# A nanobody against a sensory transduction regulator

Our target is a sensory transduction regulator from Acidaminococcus, or possibly one domain of it: MEYNKGNSKKGRDPMNKRAERFKKFIADQKVEGFTIEEPKSEPNNLVLFRSNFRMDGNLLPFGIFVDDTPFAMIRVVVVAEALRDDNEKEVTGLINQLNLKYKPYKFYIDGAKNLMAESCVIFRDGEDAVGDMLLFVLNLAQQDLGKEYKAIMQTVWGKGSEDKKQN

Our starting binder is a nanobody: QLQLVESGGGLVQPGGSLRLSCEASGFVSDLDDDYWYRQAPGKQRELVAFIPRDRETIYADSVKGRFTISRDNAKNTVYLQMNSLRPEDTAIYYCVTSLFTVIGYLAYWGKGTPVTVSS

Structure prediction before any mutation:
């Protein structure tokens, strides 16, 4: 059934202003490698900018979620399917230590048991530096995750890799 | 429901070739970011190849130059051409497609297709 016959037949709402600014900013800076999506079923005119970090031969998917609210969310999948029954204590302890160490991010396990790093960037009305702020936090996350990545992977997979040999 | 079905695995001698296929069905959405992973007996799953929608492909160092990932969007099918196979390539191979959603990151896995490279 057609959704919107009674409400509006005129043009669609444009991409939200902060997303338009970020899109223009990355184009102007010649930043490549983002896939940009506008999932229409989502509220607040959400725009998702997604790509991957590369660390030690692994890919860390990330998304920048920009909508009409003051909040933009940067979410990084640090380790997909990280939490298991055999590593819960170690992973929970690691997450607590990372949250204690770093101010800009929260680390958590999501509903699909991924280890996530997430930052919220807050914009005032009329903010001109949307692109600078988002890229700054993104680059900082890449650097900080790069410093922690080996230790994170050892914590997540150390017990699983004991499969090797002496078993 | 999105479903991924791998095929093309089997037994092959070292130096041989196989072509794996992964057909997506059951969903209206087109394939977007697709992966091949493999898991050898007693080892963790590892990335083999990644084909994003509009960026360069990425390969594990152990397979660069020997394996090629490709995609046919008209058939909703992802392929892995495996050449110069080695016993170390013996594993179950899984295709994966992934989505970022408002509620998180979701990955859909096929059931896997076994590949055995016997010396």
């Amino acid at each position: 059934m057609e959704y919107n016959k009674g409400n509006s037949k005129k043009g669609r709402d444009p991409m939200n202003k902060r997303a338009e600014r970020f899109k223009k900013f990355i184009a102007d800076q010649k930043v490549e490698g983002f896939t940009i999506e506008e999932p229409k079923s989502e509220p607040n005119n959400l725009v998702l900018f997604r790509s991957n970090f590369r660390m030690d031969g692994n890919l860390l998917p990330f998304g920048i979620f920009v909508d009409d609210t003051p909040f933009a969310m940067i979410r990084v999948v640090v380790v997909a399917e990280a939490l298991r029954d055999d590593n819960e204590k170690e992973v929970t302890g690691l997450i607590n230590q990372l949250n204690l160490k770093y101010k800009p991010y929260k680390f958590y396990i999501d509903g699909a048991k991924n280890l996530m790093a997430e930052s919220c960037v807050i914009f005032r009305d009329g903010e001109d530096a949307v692109g600078d702020m988002l890229l700054f936090v993104l680059n900082l996350a890449q650097q900080d995750l790069g410093k922690e990545y080996k230790a994170i992977m050892q914590t997540v997979w150390g017990k699983g890799s004991e499969d090797k040999k002496q078993n | 429901q999105l479903q991924l079905v791998e095929s093309g695995g089997g037994l092959v001698q070292p130096g041989g070739s196989l072509r794996l296929s992964c057909e997506a069905s059951g969903f209206v959405s087109d394939l977007d970011d697709d992966y091949w992973y493999r898991q050898a007996p007693g080892k963790q799953r590892e990335l083999v190849a990644f084909i994003p929608r509009d960026r360069e492909t990425i390969y594990a160092d152990s397979v660069k130059g020997r394996f090629t990932i490709s995609r046919d969007n008209a058939k909703n099918t992802v392929y892995l051409q495996m050449n110069s196979l080695r016993p170390e390539d013996t594993a179950i191979y899984y295709c994966v497609t992934s989505l970022f959603t408002v509620i998180g990151y979701l990955a859909y896995w096929g059931k896997g297709t076994p590949v055995t490279v016997s010396s």

The structures and binding outcomes here are all computational predictions and should not be taken as experimental measurements.

The site lies mostly on the target's strands. Target L59, P61, F62, F65 and V77 offer a nonpolar surface, with charged and polar residues such as T35, E37 and R50 nearby. The binder's CDR1 places D32 and D33 against target R50. Its CDR2 rests F50 and I58 on target L59 and pairs R53 with target E37, while CDR3 lays F100 and Y105 across target P61 and V77.

Each round is compared with the parent sequence, meaning the best design up to that point.

## The loops around target R50 and A80

What happens if we change the binder's D to S at position 32, D to N at position 33, F to S at position 50 and R to S at position 55? The variant is far less likely to bind, by the model, and cannot be placed reliably on the target. In the parent sequence, both aspartates form salt bridges with target R50, F50 lies against target N52 and L59, and R55 hydrogen bonds to target G33, T35 and N52. Small neutral side chains offer less charge, surface and reach, though we cannot tell which loss matters most.

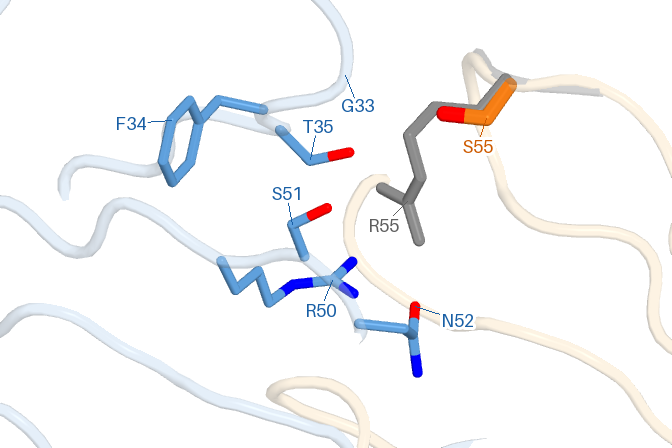
R to S at position 55 is overlaid on the parent sequence's pose near target G33, T35 and N52, with the old side chain gray, the new one orange and target residues blue. Here and below, any dashes link polar atoms that lie close in one sampled model; only those that persist from model to model count as bonds in the text.

How about a single mutation in CDR3, A to R at position 107? It is predicted to be severely damaging. The alanine has no lasting contact to lose, and the variant yields no trustworthy pose, so the contacts leave this result unexplained.

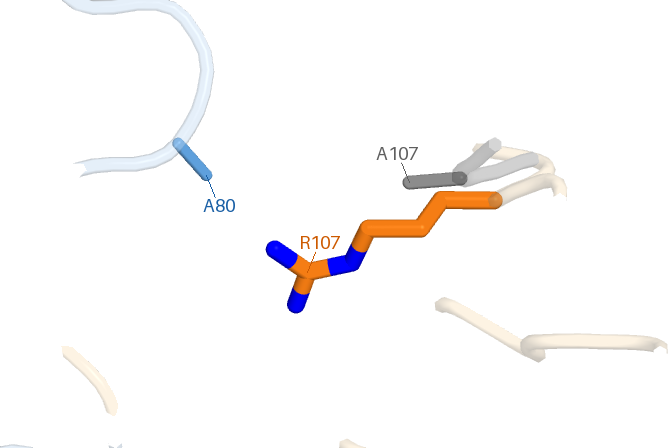
A to R at position 107 is overlaid on the parent sequence's pose beside target A80.

What follows from D to S at position 33, R to S at position 53, D to N at position 54 and R to G at position 55? This design underperforms badly in silico, and its placement is uncertain. It gives up the charges that pair binder D33 with target R50 and binder R53 with target E37, and it alters the side chains at 54 and 55 that hydrogen bond to target T35. Together these polar contacts may help align the loops with the strands.

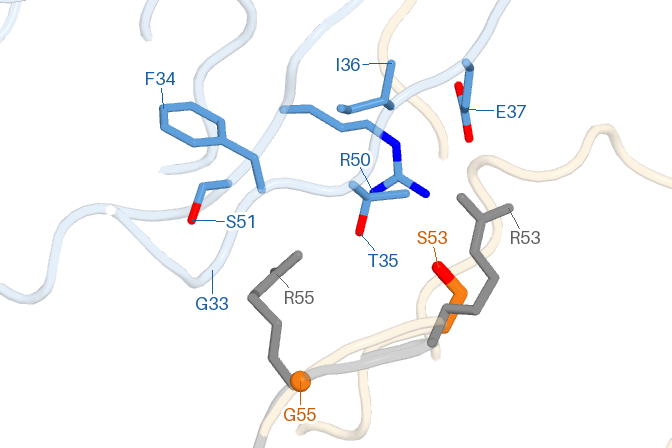
R to G at position 55 and R to S at position 53 are overlaid on the parent sequence's pose near target T35, E37 and R50.

And if we combine F to K at position 50, R to S at position 53 and F to W at position 100? Binding is predicted to be much weaker, with no dependable pose. Lysine brings a charge where a ring covered target L59, and serine cannot form the salt bridge to target E37. Tryptophan is also bulkier than the phenylalanine fitted against target P61, F62, F65 and V77. Any of these could contribute, and the starting design remains the parent sequence.

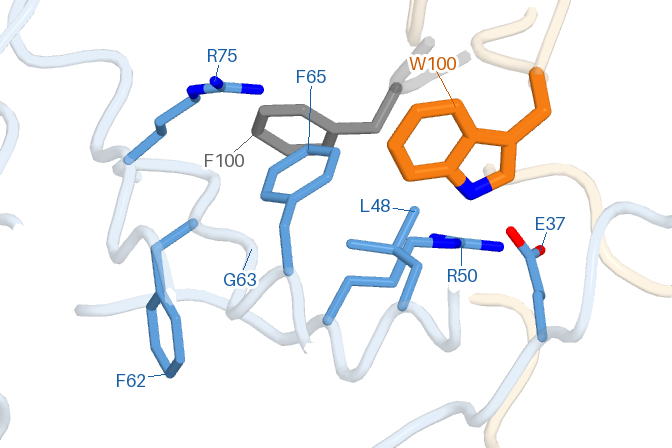
F to W at position 100 is overlaid on the parent sequence's pose among target L48, R50, F62, F65 and R75.

## The middle of CDR3

What does I to R at position 103 do? The variant is predicted to bind far more tightly, and it becomes the parent sequence. Isoleucine has no consistent partner here, whereas arginine forms a salt bridge with E42 in a target loop. Because the mutation stands alone, it gets the credit. The likely reason is that a long, positive side chain engages an acid that a nonpolar one cannot pair with.

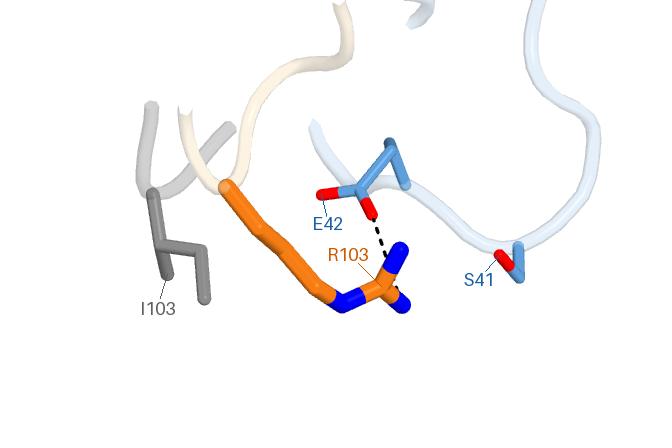
I to R at position 103 is shown with target S41 and E42.

## CDR2 and the flank of CDR3

How does I to R at position 58, in CDR2, compare? It is far inferior by the score. Isoleucine sits against target R54 and L59, while arginine loses that packing and brings its positive charge close to target R54. Repulsion is a plausible cause. The effects also spread, as binder D32 loses its salt bridge to target R50 and binder F100 loses contact with target G63.

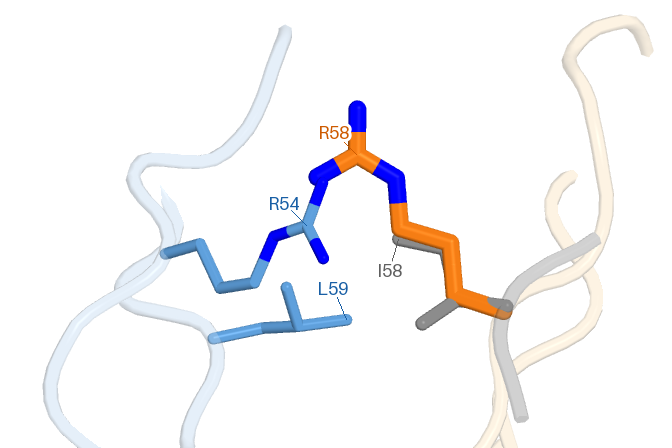
I to R at position 58 is shown with target R54 and L59.

What should we expect from E to N at position 56? The design is predicted to bind more weakly. Neither side chain keeps a contact with the target. Binder R53 stops packing against target E37, but the contacts give no clear account of how this mutation does harm.

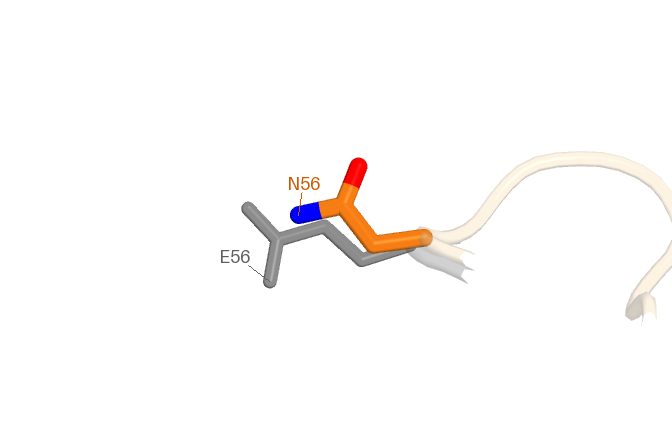
E to N at position 56 is shown with no target residue near enough to draw.

Now what about P to N at position 52, E to N at position 56, G to E at position 104 and A to R at position 107? The combination outperforms the parent sequence in silico, and all four mutations are carried forward. These positions previously had little or no contact. Now binder N52 hydrogen bonds to target T35, N56 lies against target G33, R107 rests on target A80, and E104 grazes target D110 and A112.

Elsewhere, binder R53 gains contact with target T35 and W109 hydrogen bonds to target E81, while binder D54 loses its bond to target T35 and F50 leaves target N52. Notice that the mutations at 56 and 107 each fare worse alone. Their effects may depend on the surrounding sequence, and we cannot assign this gain to any single change.

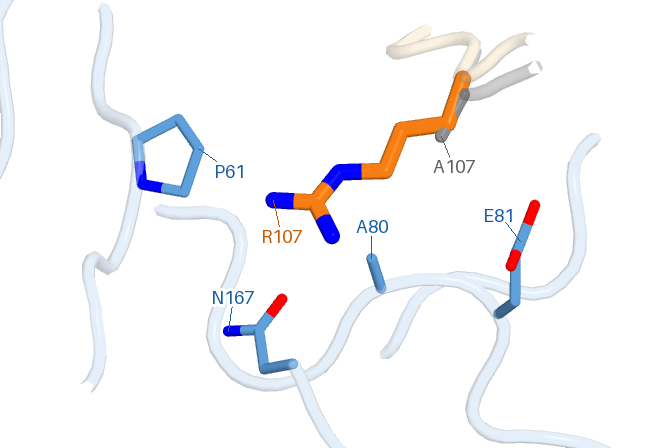
A to R at position 107 is shown with target P61, A80, E81 and N167.

## The aromatic contacts and their surroundings

What is the effect of F to R at position 100? It is predicted to be damaging. Phenylalanine nestles among target R50, P61, F62, G63, F65, R75 and V77, whereas arginine meets only target L48 and R50. A largely nonpolar patch bordered by arginines probably suits a neutral ring better than another positive charge. Binder D54 regains its hydrogen bond to target T35, but R53 leaves that threonine and W109 loses its bond to target E81.

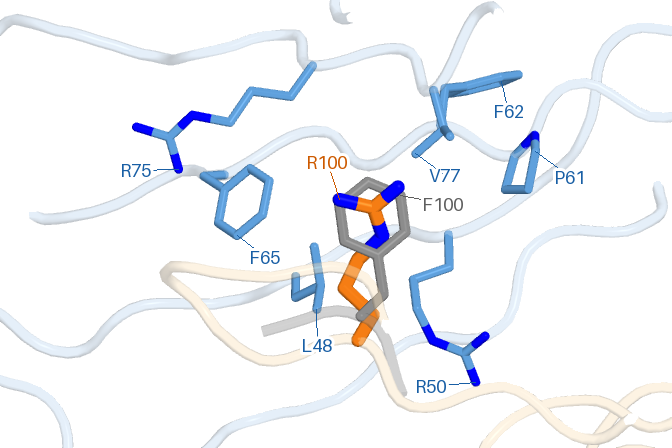
F to R at position 100 is shown among target L48, R50, P61, F65 and V77.

Where do F to D at position 50, R to G at position 103 and E to D at position 104 take us? The model finds this variant much less likely to bind, and the pose shifts. Binder D50 only brushes target L59, which the ring had covered, and glycine forfeits the salt bridge to target E42. Binder D104 gains a hydrogen bond to the backbone of target G111 but sits against the like charge of target D110. The earlier result at 103 suggests that the lost salt bridge is part of the cost.

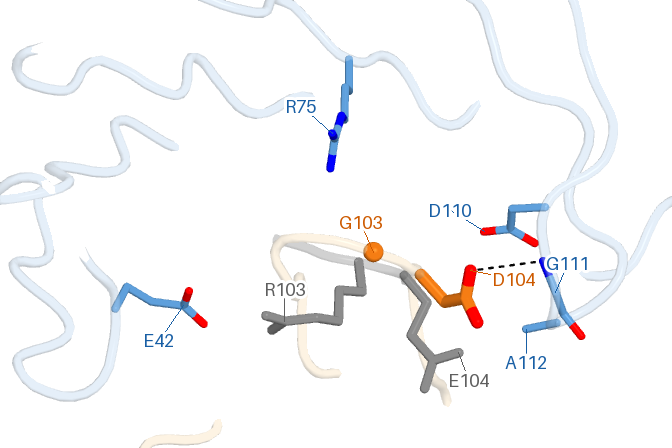
E to D at position 104 and R to G at position 103 are shown with target E42, R75, D110 and G111.

How does the binder respond to F to G at position 50, V to L at position 102 and R to F at position 107? It underperforms by a wide margin in silico, and no reliable complex emerges. Glycine leaves no side chain to cover target L59. Leucine adds bulk where valine fits against target E42 and F65, and a rigid ring replaces the flexible arginine on target A80. We cannot separate these possible causes.

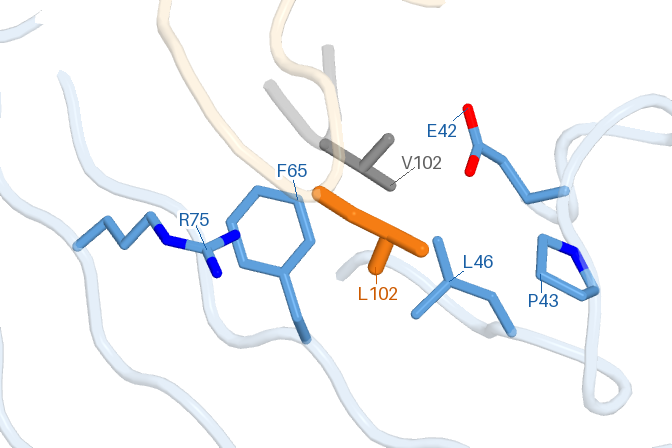
V to L at position 102 is shown with target E42, L46, F65 and R75.

What if the mutations are F to S at position 50, D to N at position 54 and R to Y at position 107? Predicted binding is much weaker, and again the pose is unresolved. Binder D54 only skims target F34 and T35, so the more substantial contacts at stake are those of F50 with target L59 and R107 with target A80. Serine is probably a poor substitute for a ring against leucine, although this round does not isolate it.

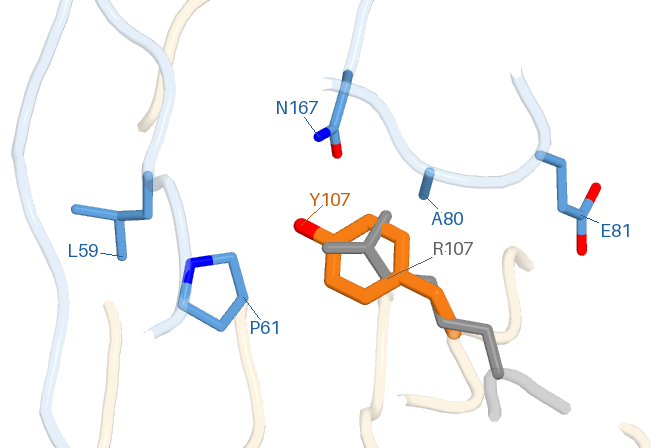
R to Y at position 107 is shown with target L59, P61, A80 and E81.

## The edges near target T35, R54 and A112

What comes of D to S at position 33, N to S at position 52, I to L at position 58 and R to Q at position 107? By the score, the result is greatly inferior. Leucine still meets target L59 and also reaches target R54, and glutamine stays on target A80. The serines, however, hold neither the salt bridge to target R50 nor the hydrogen bond to target T35, and binder W109 loses its bond to target E81. The missing polar contacts seem the likeliest explanation.

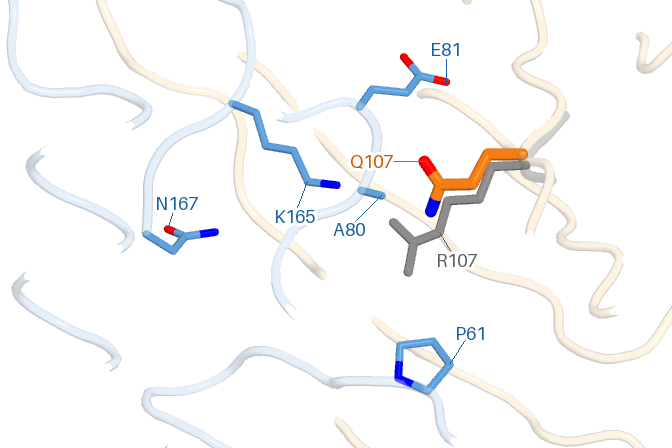
R to Q at position 107 is shown with target P61, A80 and E81.

How do N to T at position 52, D to S at position 54 and I to H at position 58 fare? Together they are predicted to be highly damaging. Threonine loses the hydrogen bond to target T35 and only grazes target N52, while serine loses the aspartate's light contact. Histidine gives up the packing on target L59 for a glancing touch on target R54. Although binder D32 gains packing on target R50, CDR2 appears to loosen its hold.

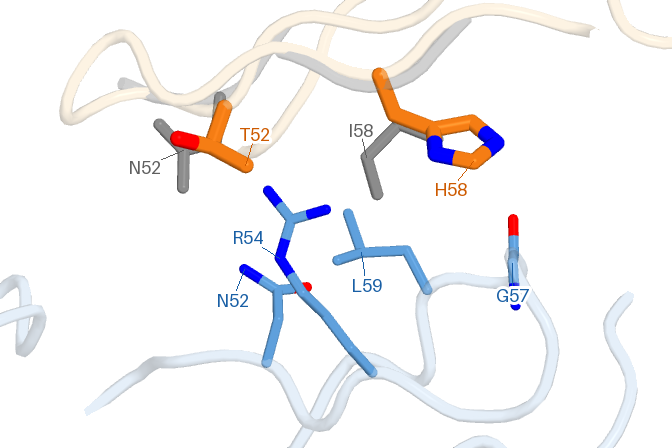
I to H at position 58 and N to T at position 52 are shown near target N52, R54 and L59, with the old binder overlaid on the new pose.

And what of D to N at position 54, E to G at position 104 and L to R at position 106? This variant is predicted to bind more tightly and becomes the parent sequence. All three old side chains made only faint contact. Now binder N54 hydrogen bonds to the backbone of target F34, perhaps because an amide can donate a hydrogen bond where a carboxylate cannot. Binder R106 settles against target A112, and glycine removes a negative charge near target D110.

Binder R107 also gains a salt bridge to target E81, while W109 loses its bond to that residue and V102 loses its backbone bond to target R75. The gain belongs to the three mutations as a group.

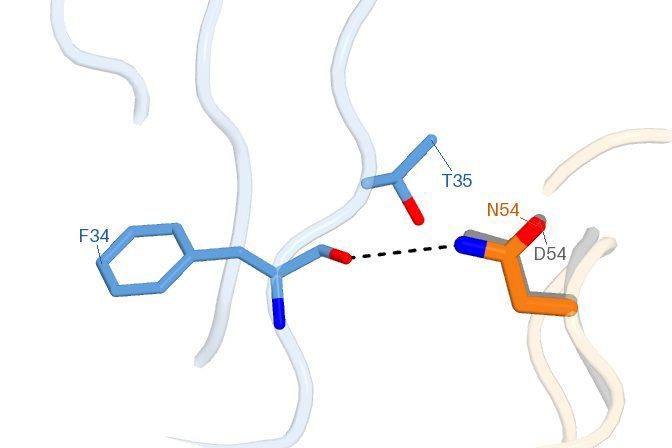
D to N at position 54 is shown with target F34 and T35.

## The whole interface

That variant is the best of the series, predicted to bind far more tightly than the start and modelled with a confident interface: QLQLVESGGGLVQPGGSLRLSCEASGFVSDLDDDYWYRQAPGKQRELVAFINRNRNTIYADSVKGRFTISRDNAKNTVYLQMNSLRPEDTAIYYCVTSLFTVRGYRRYWGKGTPVTVSS

It carries P to N at position 52, D to N at position 54, E to N at position 56, I to R at position 103, L to R at position 106 and A to R at position 107.

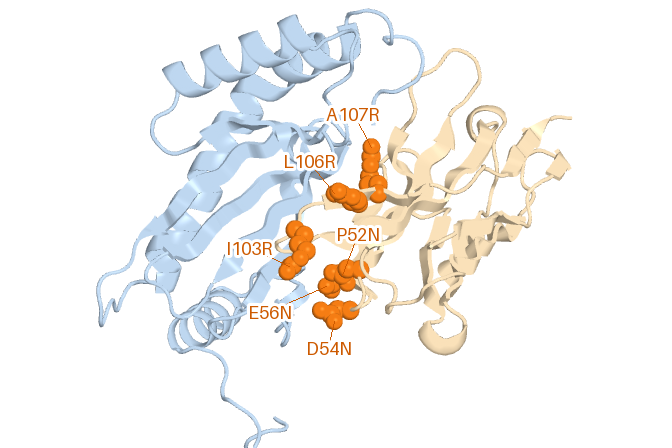
The final complex is shown with the target pale blue, the binder pale orange and side chains that differ from the start as orange spheres.

So what does this target want from a binder? The predictions most directly favor phenylalanine at 100 on the patch around target F65 and V77, arginine at 103 facing target E42, and a nonpolar side chain such as isoleucine at 58 on target L59. Single mutations support each of these.

On the less direct evidence of combined mutations, they favor keeping binder F50 on target L59, D32 and D33 opposite target R50, and R53 opposite target E37. They also favor asparagines at 52, 54 and 56 along target G33 to T35, and arginines at 106 and 107 beside target A112 and E81. The choices at 56 and 107 are supported only alongside other mutations.

The predictions argue against positive charge at binder 58 or 100, where target arginines lie close, and against trimming the charged and hydrogen-bonding side chains of CDR1 and CDR2 to serine or glycine. Overall, they favor a binder that covers the nonpolar surface and meets the charges around it with their opposites.